# Fitting a nanobody to a Rhodobacterales DNA alkylation repair protein

A protein surface that mixes greasy side chains with charged ones poses an awkward problem. Covering the greasy parts releases water, but covering a charge is costly unless it finds a partner. Our target, a DNA alkylation repair protein from Rhodobacterales (possibly just one domain of it), has such a surface, built mostly from helices. The binder is a 124-residue nanobody.

All structures and effects here come from computer prediction, not measurement, and real binding may differ.

Target sequence: MVEGWVSAPHLWTRRAALVMTLPWTRQNFPRPAELAVRDRVLGWCATLAPDRDWFIQKAVAWWVRDLSRHDPARARQFLADHGETLKPFARKEAARHLTT

Starting nanobody: QVQLQESGGGLVQAGGSLRLSCAASGRGLRIYVLGWFRQAPGKEREFVAAVFWREGDTYYADSVKGRFTISRDNAKNTVFLQMNSLKPEDTAVYYCAGVFLDDDDDDDDYYFYWGKGTQVTVSS

Predicted starting complex, target first:
Amino acid sequence: MVEGWVSAPHLWTRRAALVMTLPWTRQNFPRPAELAVRDRVLGWCATLAPDRDWFIQKAVAWWVRDLSRHDPARARQFLADHGETLKPFARKEAARHLTT
Amino acid sequence: QVQLQESGGGLVQAGGSLRLSCAASGRGLRIYVLGWFRQAPGKEREFVAAVFWREGDTYYADSVKGRFTISRDNAKNTVFLQMNSLKPEDTAVYYCAGVFLDDDDDDDDYYFYWGKGTQVTVSS
């Protein structure tokens, strides 16, 4: 994981940070280090959920949706905590593979 | 399926330069972002640089800013990493990575692919 992204200028890191960390959603049996990466990125998603920029909303939605295929309980928790701050299209996309 | 093929790795002295290439190929190829990660032995794979294909926006890890430059050739679906002022801590396997879009009409599905990697070794 790129540790410097937390301290990087806010504008350039938002979209890139989410998109380029997508592979960390894909482990079915993640190690503790991989779980720590997921925790960090979900924290970023929570911070970015109120951002009205369409590309940011789409990136958050993709991340949570992809995670839901590998850890649905964690994805449901994120949506319970932050789903109302997402735009409607992003909330729907993030939940696409979750059973309601 | 998408295939990513890296080239340009090798052994170089500290302070030297290398240029990596990664060509993307496949049917229905639509690149969203293409870039580079690296992994040193016993470490997690870490982000190096990326370019968003349509807008051309580039992003760099702090550890390589000012030394590495990412660029692209749109016609060849190829991304390049120019690595200058190399340090021993840059020693790693460098992986091309990309996010690609599916063109289905109501679907914003994406696909993430890794390349096979190319070794970069920087001697002191």
């Amino acid at each position: 994981m790129v540790e410097g992204w937390v301290s990087a200028p806010h504008l350039w890191t938002r979209r890139a940070a989410l998109v380029m960390t997508l592979p960390w959603t894909r482990q079915n049996f993640p190690r503790p280090a991989e779980l720590a990466v997921r925790d960090r990125v979900l924290g970023w998603c929570a911070t970015l959920a109120p951002d009205r920029d369409w590309f940011i909303q789409k990136a958050v939605a993709w991340w949570v949706r992809d995670l839901s295929r590998h850890d649905p309980a964690r994805a449901r928790q994120f949506l319970a905590d932050h789903g109302e701050t997402l735009k409607p299209f992003a909330r729907k996309e993030a939940a696409r593979h979750l059973t309601t | 399926q998408v295939q990513l093929q890296e080239s340009g790795g090798g052994l170089v002295q500290a302070g030297g330069s290398l240029r990596l290439s990664c060509a993307a190929s496949g049917r229905g190829l639509r690149i969203y972002v293409l870039g580079w990660f690296r992994q040193a032995p016993g470490k997690e794979r870490e982000f190096v640089a990326a370019v968003f294909w349509r807008e051309g926006d580039t992003y760099y890890a702090d550890s390589v800013k000012g030394r590495f430059t990412i660029s692209r050739d749109n016609a060849k679906n190829t991304v390049f990493l120019q690595m200058n002022s190399l340090k021993p801590e840059d020693t790693a396997v460098y992986y091309c990575a990309g996010v690609f879009l599916d063109d289905d009409d109501d679907d914003d599905d994406y696909y993430f692919y890794w390349g096979k990697g190319t070794q970069v070794t920087v001697s002191s």

Residues are numbered sequentially along each chain, with no antibody numbering scheme. Each mutant is built on the best design so far and compared with it.

## The acidic stretch of CDR3

Q: How does binding shift, if at all, with D107E?

A: It isn't predicted to shift appreciably. The binder's Asp107 forms a salt bridge with target Arg96, while the longer glutamate gives that up and only grazes target Lys58. The bridge therefore seems dispensable, as exposed ion pairs often are. The starting design stays.

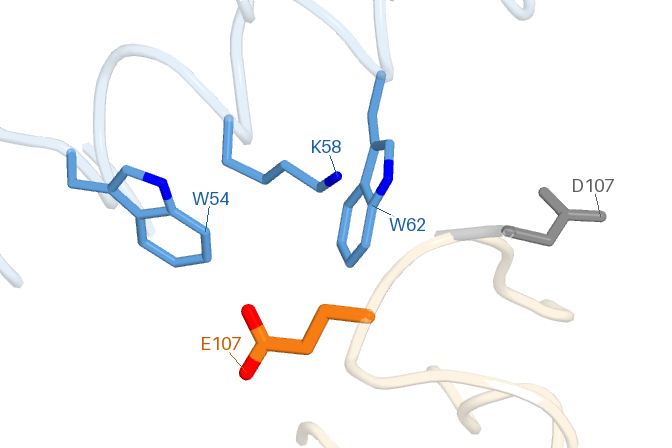
D107E near target Trp54, Lys58 and Trp62, with the old side chain in gray, the new one in orange and target residues in blue. Here and below, any dashes link polar atoms that lie close in one sampled model; the text follows the consensus of the predictions, so the two can differ.

## Around the target's Val19 and Met20

Q: Does A50Q/Y59L, in CDR2, weaken or strengthen the grip?

A: It is predicted to weaken it. Binder Ala50 has no lasting contact, and Tyr59 rests on target Trp12 and Ala16. The model finds no dependable placement for the mutant, so its contacts are unknown. Glutamine adds polar bulk and leucine removes a ring, and this pair alone cannot tell us which matters.

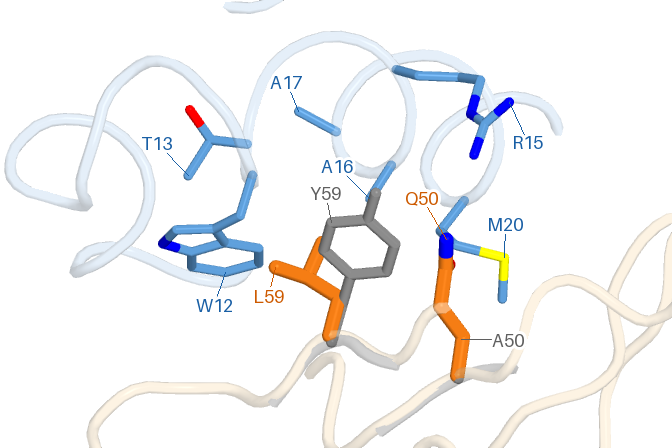
A50Q/Y59L beside target Trp12, Thr13, Arg15, Ala16 and Met20.

Q: If V99N were built, would it beat the best design so far?

A: Probably not; it is predicted to fall far short. Val99, in the binder's CDR3, sits against target Val19, and with asparagine the model cannot settle on a complex. A likely reason is that an amide sheds its water here without finding hydrogen-bond partners.

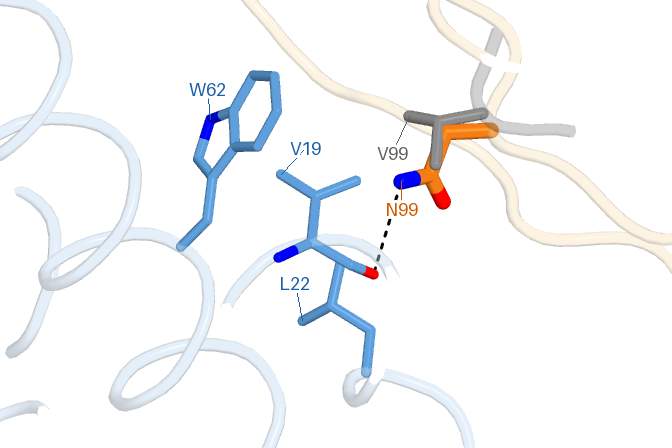
V99N with target Val19, Leu22 and Trp62.

Q: Is the interaction likely to be reinforced by Y32F/F112L?

A: No, the prediction has it badly undermined. In the binder, CDR1's Tyr32 lies against target Val19 and Trp62, and CDR3's Phe112 covers target Pro23. The mutant has no reliable docking position. One replacement removes a hydroxyl and the other an aromatic face, and either loss could be responsible.

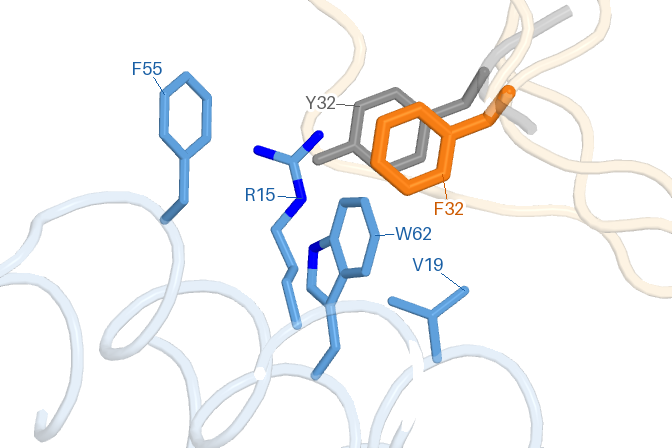
Y32F among target Arg15, Val19, Phe55 and Trp62.

Q: Which way does binding move with A50F/D107Q?

A: It is expected to move downward, and the mutant's placement is too uncertain to read contacts. Glutamine at binder position 107 cannot form a salt bridge with target Arg96, but D107E lost that bridge harmlessly. Suspicion falls on crowding by the large ring at position 50, although the lost charge could also contribute.

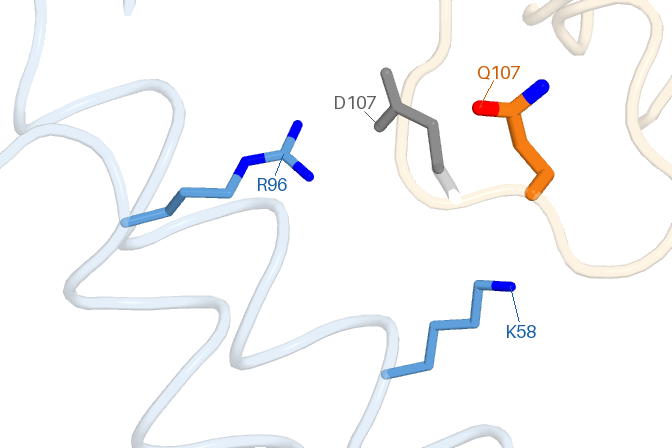
D107Q with target Lys58 and Arg96.

Q: Does F52L tighten or loosen the hold?

A: It loosens the predicted hold. Phe52, in the binder's CDR2, spreads across target Arg15, Ala16 and Val19, whereas the leucine mutant yields no trustworthy complex. Leucine is greasy too, so the ring's broad, flat shape is probably what suits this stretch of helix.

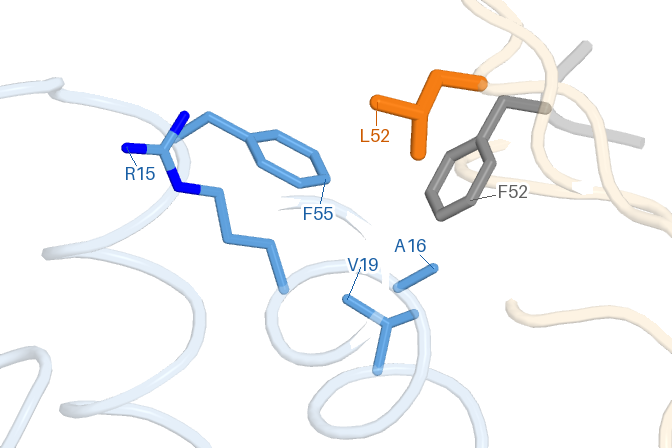
F52L against target Arg15, Ala16, Val19 and Phe55.

Q: Would V33L outdo the best design so far?

A: Probably not; it is predicted to fall short. Binder Val33, in CDR1, touches target Met20, as do the framework's Phe37 and Phe47. With leucine, the model loses a clear docking position. The space around the methionine may be too snug for an extra carbon and different branching.

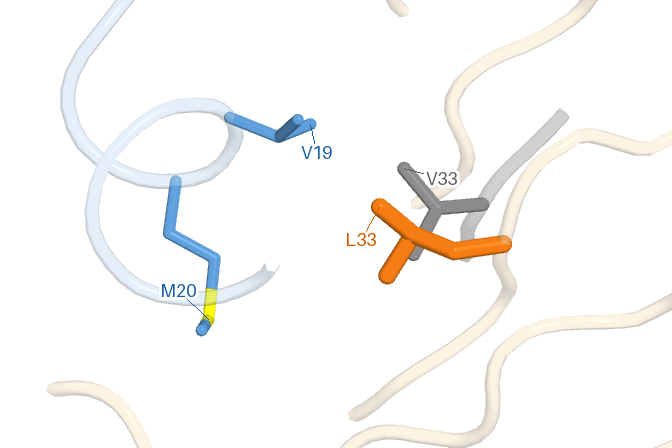
V33L next to target Val19 and Met20.

## CDR3 and the surroundings of target Trp62

Q: Is Y110F/F112Y likely to reinforce the interaction?

A: No, it is expected to undermine it severely. Binder Tyr110 nestles among target Leu22, Arg26, Trp62 and Asp66, hydrogen-bonding to the last, while Phe112 lies on target Pro23. The swap takes a hydroxyl from a ring with a polar partner and adds one at a nonpolar contact. Either could hurt, and no credible complex emerges to separate them.

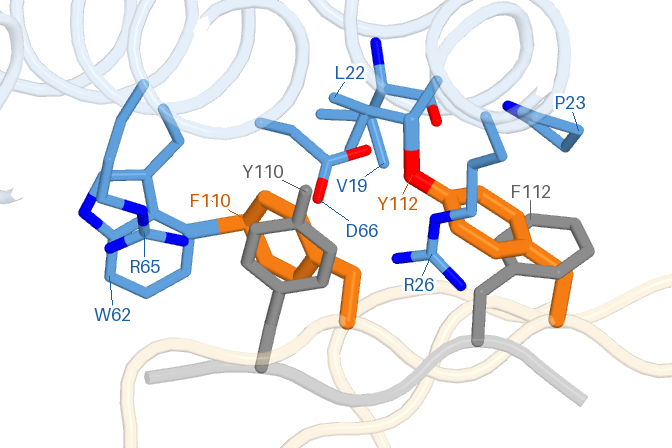
Y110F/F112Y with target Leu22, Pro23, Arg26, Trp62 and Asp66.

Q: How does binding respond to D108W?

A: Predicted binding shifts upward. Binder Asp108 lies against target Lys58 and forms a salt bridge with it. Tryptophan gives up that bridge but packs against target Lys58, Ala61, Trp62, Phe89 and Glu93. The backbone hydrogen bond to Trp62 survives and is joined by one to target Arg65, while binder Asp107 loses its bridge to Arg96.

The indole apparently fills a hollow that aspartate leaves largely empty, lined by rings and the carbon stems of charged side chains. This mutant becomes the best design so far.

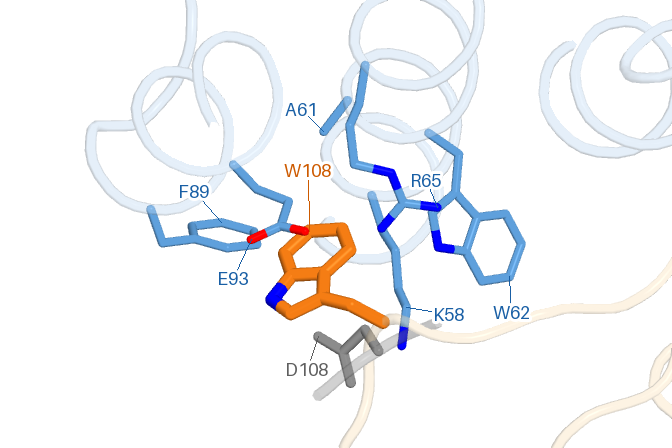
D108W among target Lys58, Ala61, Trp62, Arg65, Phe89 and Glu93.

Q: Does D57E/D107E weaken or strengthen the grip?

A: It strengthens the predicted grip, and both replacements carry forward. The contacts don't explain why. Binder Asp57, in CDR2, has a salt bridge to target Arg15, which Glu57 merely brushes, and position 107 keeps its backbone hydrogen bond to target Lys58. D107E alone was neutral, but that was before Trp108 arrived, so neither replacement can claim the credit.

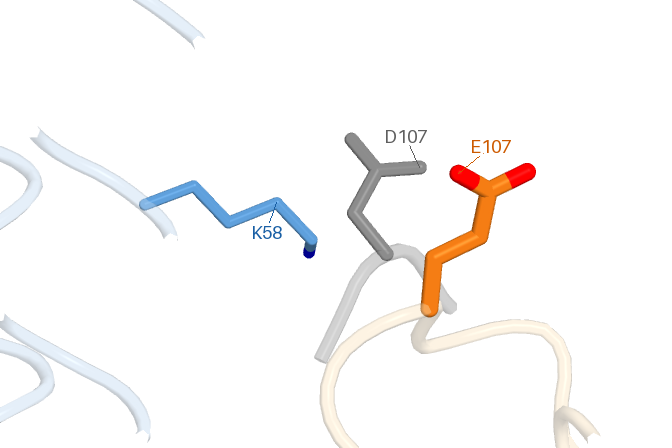
D107E beside target Lys58.

## CDR1, CDR2 and the target's Arg15 helix

Q: Would F52A/A97G beat the best design so far?

A: Probably not; the model puts it far behind. Binder Ala52 loses phenylalanine's contacts with target Arg15, Ala16 and Val19 and meets target Phe55 instead. Gly97, in CDR3, drops alanine's faint contact with target Met20.

The whole binder shifts, parting its Phe37 from target Trp24, its Ala50 from Met20 and its Glu55 from Arg15. Given F52L, losing the ring is a plausible cause, though glycine may also loosen the loop.

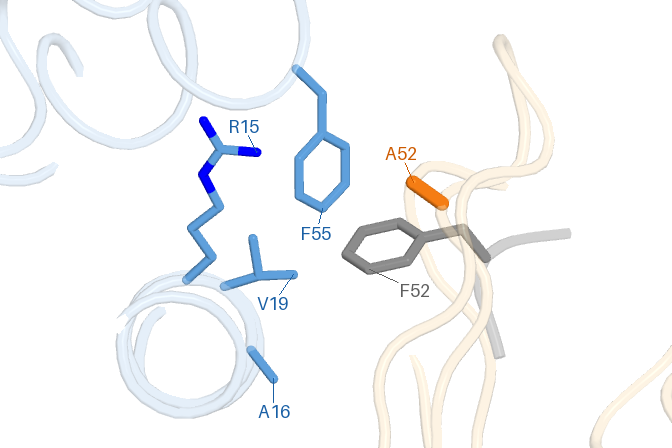
F52A with target Arg15, Ala16, Val19 and Phe55.

Q: Is the interaction likely to be reinforced by Y59L alone?

A: No, it is expected to stay much as it is. Binder Leu59 keeps tyrosine's contacts with target Trp12, Thr13 and Ala16 and also reaches Trp5. Binder Phe52 and Glu55 pick up target Trp12, while Phe52 leaves Val19. A ring seems optional at position 59, which points to A50Q as the trouble in the earlier pair, albeit on a different background. Tyr59 is kept.

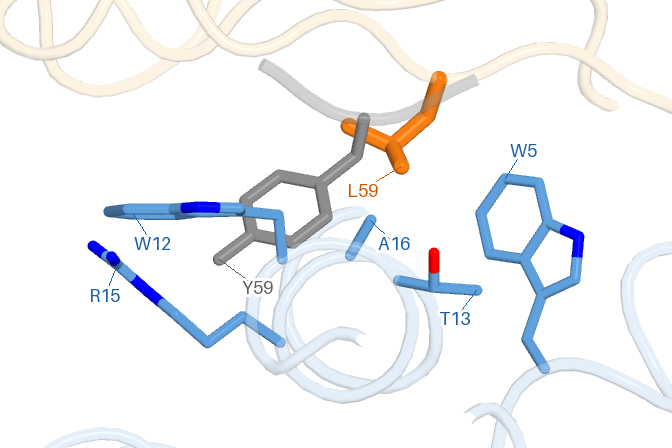
Y59L near target Trp5, Trp12, Thr13 and Ala16.

Q: Does binding shift with Y32N?

A: It shifts sharply downward in the prediction. By now binder Tyr32 hydrogen-bonds to target Arg15 as well as covering Val19 and Trp62. Asparagine only skims Val19, and the binder's framework Trp114 loses target Trp24. A short amide apparently cannot replace a side chain that offers both a ring and a far-reaching hydroxyl.

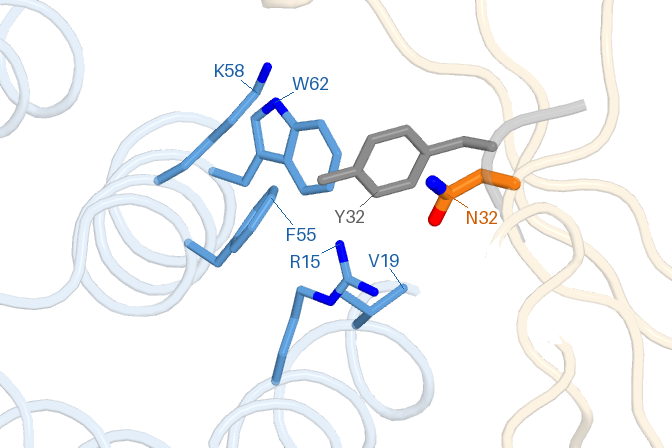
Y32N with target Arg15, Val19, Phe55 and Trp62.

Q: Does E55F, in CDR2, firm up or relax the grip?

A: It greatly weakens the modelled grip. Binder Glu55 forms a salt bridge with target Arg15 and touches the target's own Phe55. The new ring leans on target Trp12 instead. Binder Tyr59 gains contact with target Trp5 and a hydrogen bond to the Thr13 backbone, but binder Phe112 and Trp114 lose target Met20 and Trp24.

With position 57 no longer bridging to Arg15, this replacement probably leaves the arginine without a close countercharge.

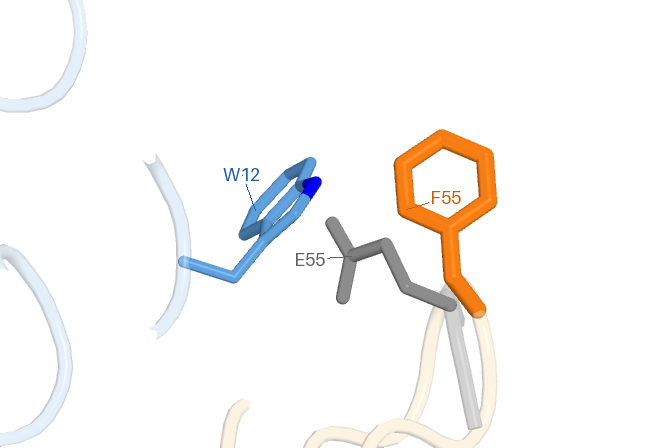
E55F beside target Trp12.

## Along the CDR3 loop

Q: If F100W were built, would it beat the best design so far?

A: Most likely yes, by the prediction, and it carries forward. Neither ring at binder position 100 makes a steady target contact, and binder Phe52 even loses target Val19, so contacts don't account for the gain. Tryptophan might help support the loop's shape, but that is conjecture.

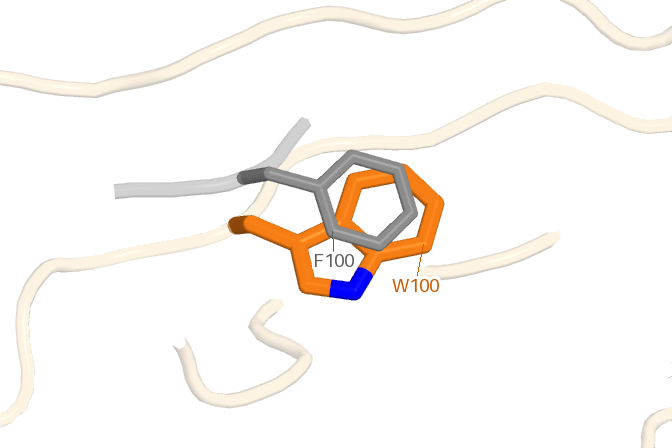
F100W, with no target residue near enough to be drawn.

Q: Is L101F/W108D likely to reinforce the interaction?

A: No, it is predicted to undermine it heavily, leaving no dependable complex. Binder Leu101 rests on target Trp62, and Trp108 fills the hollow beside it. Restoring aspartate undoes a replacement that helped on its own, which probably explains part of the drop. Phenylalanine at 101 may add crowding, but it is never tested alone.

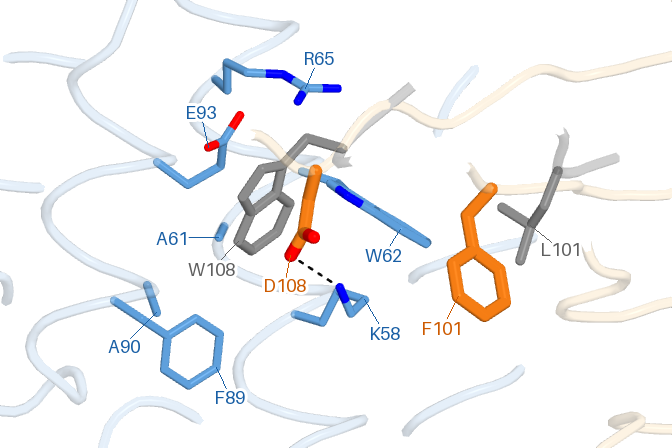
L101F/W108D with target Lys58, Ala61, Trp62, Arg65, Phe89 and Glu93.

## What this target wants from a binder

The best design overall is D57E/F100W/D107E/D108W. It is predicted to bind far better than the start, with a well-defined modelled interface.

Final nanobody: QVQLQESGGGLVQAGGSLRLSCAASGRGLRIYVLGWFRQAPGKEREFVAAVFWREGETYYADSVKGRFTISRDNAKNTVFLQMNSLKPEDTAVYYCAGVWLDDDDDEWDYYFYWGKGTQVTVSS

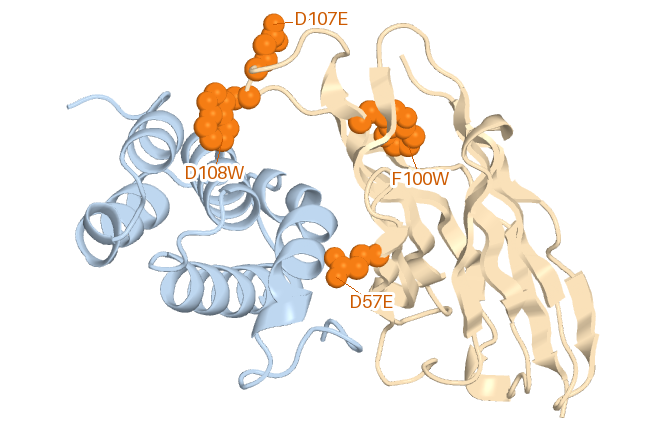
The final complex, with the target in pale blue, the binder in pale orange and side chains that differ from the start as orange spheres.

The predictions favor a close-fitting hydrophobic center. That means valines at binder positions 33 and 99, against target Met20 and Val19, and a flat ring at 52. Pairs that enlarge Ala50 or replace Phe112 fare poorly, although neither position is tested alone.

Around target Trp62, they favor tryptophan at binder position 108 and support keeping Leu101 and the tyrosines at 32 and 110, which combine packing with hydrogen bonds to target Arg15 and Asp66. The evidence for 101 and 110 comes only from pairs. Binder Glu55 appears to be the charge most worth preserving, while the salt bridges from 57 and 107 seem expendable and position 59 accepts leucine. Trp100 and the Glu57/Glu107 pair are favored for reasons the contacts do not reveal.

The things to avoid, by these predictions, are polar groups against target Val19, extra bulk around Met20, trimming the rings at binder positions 32 and 52, and leaving target Arg15 without an acidic partner.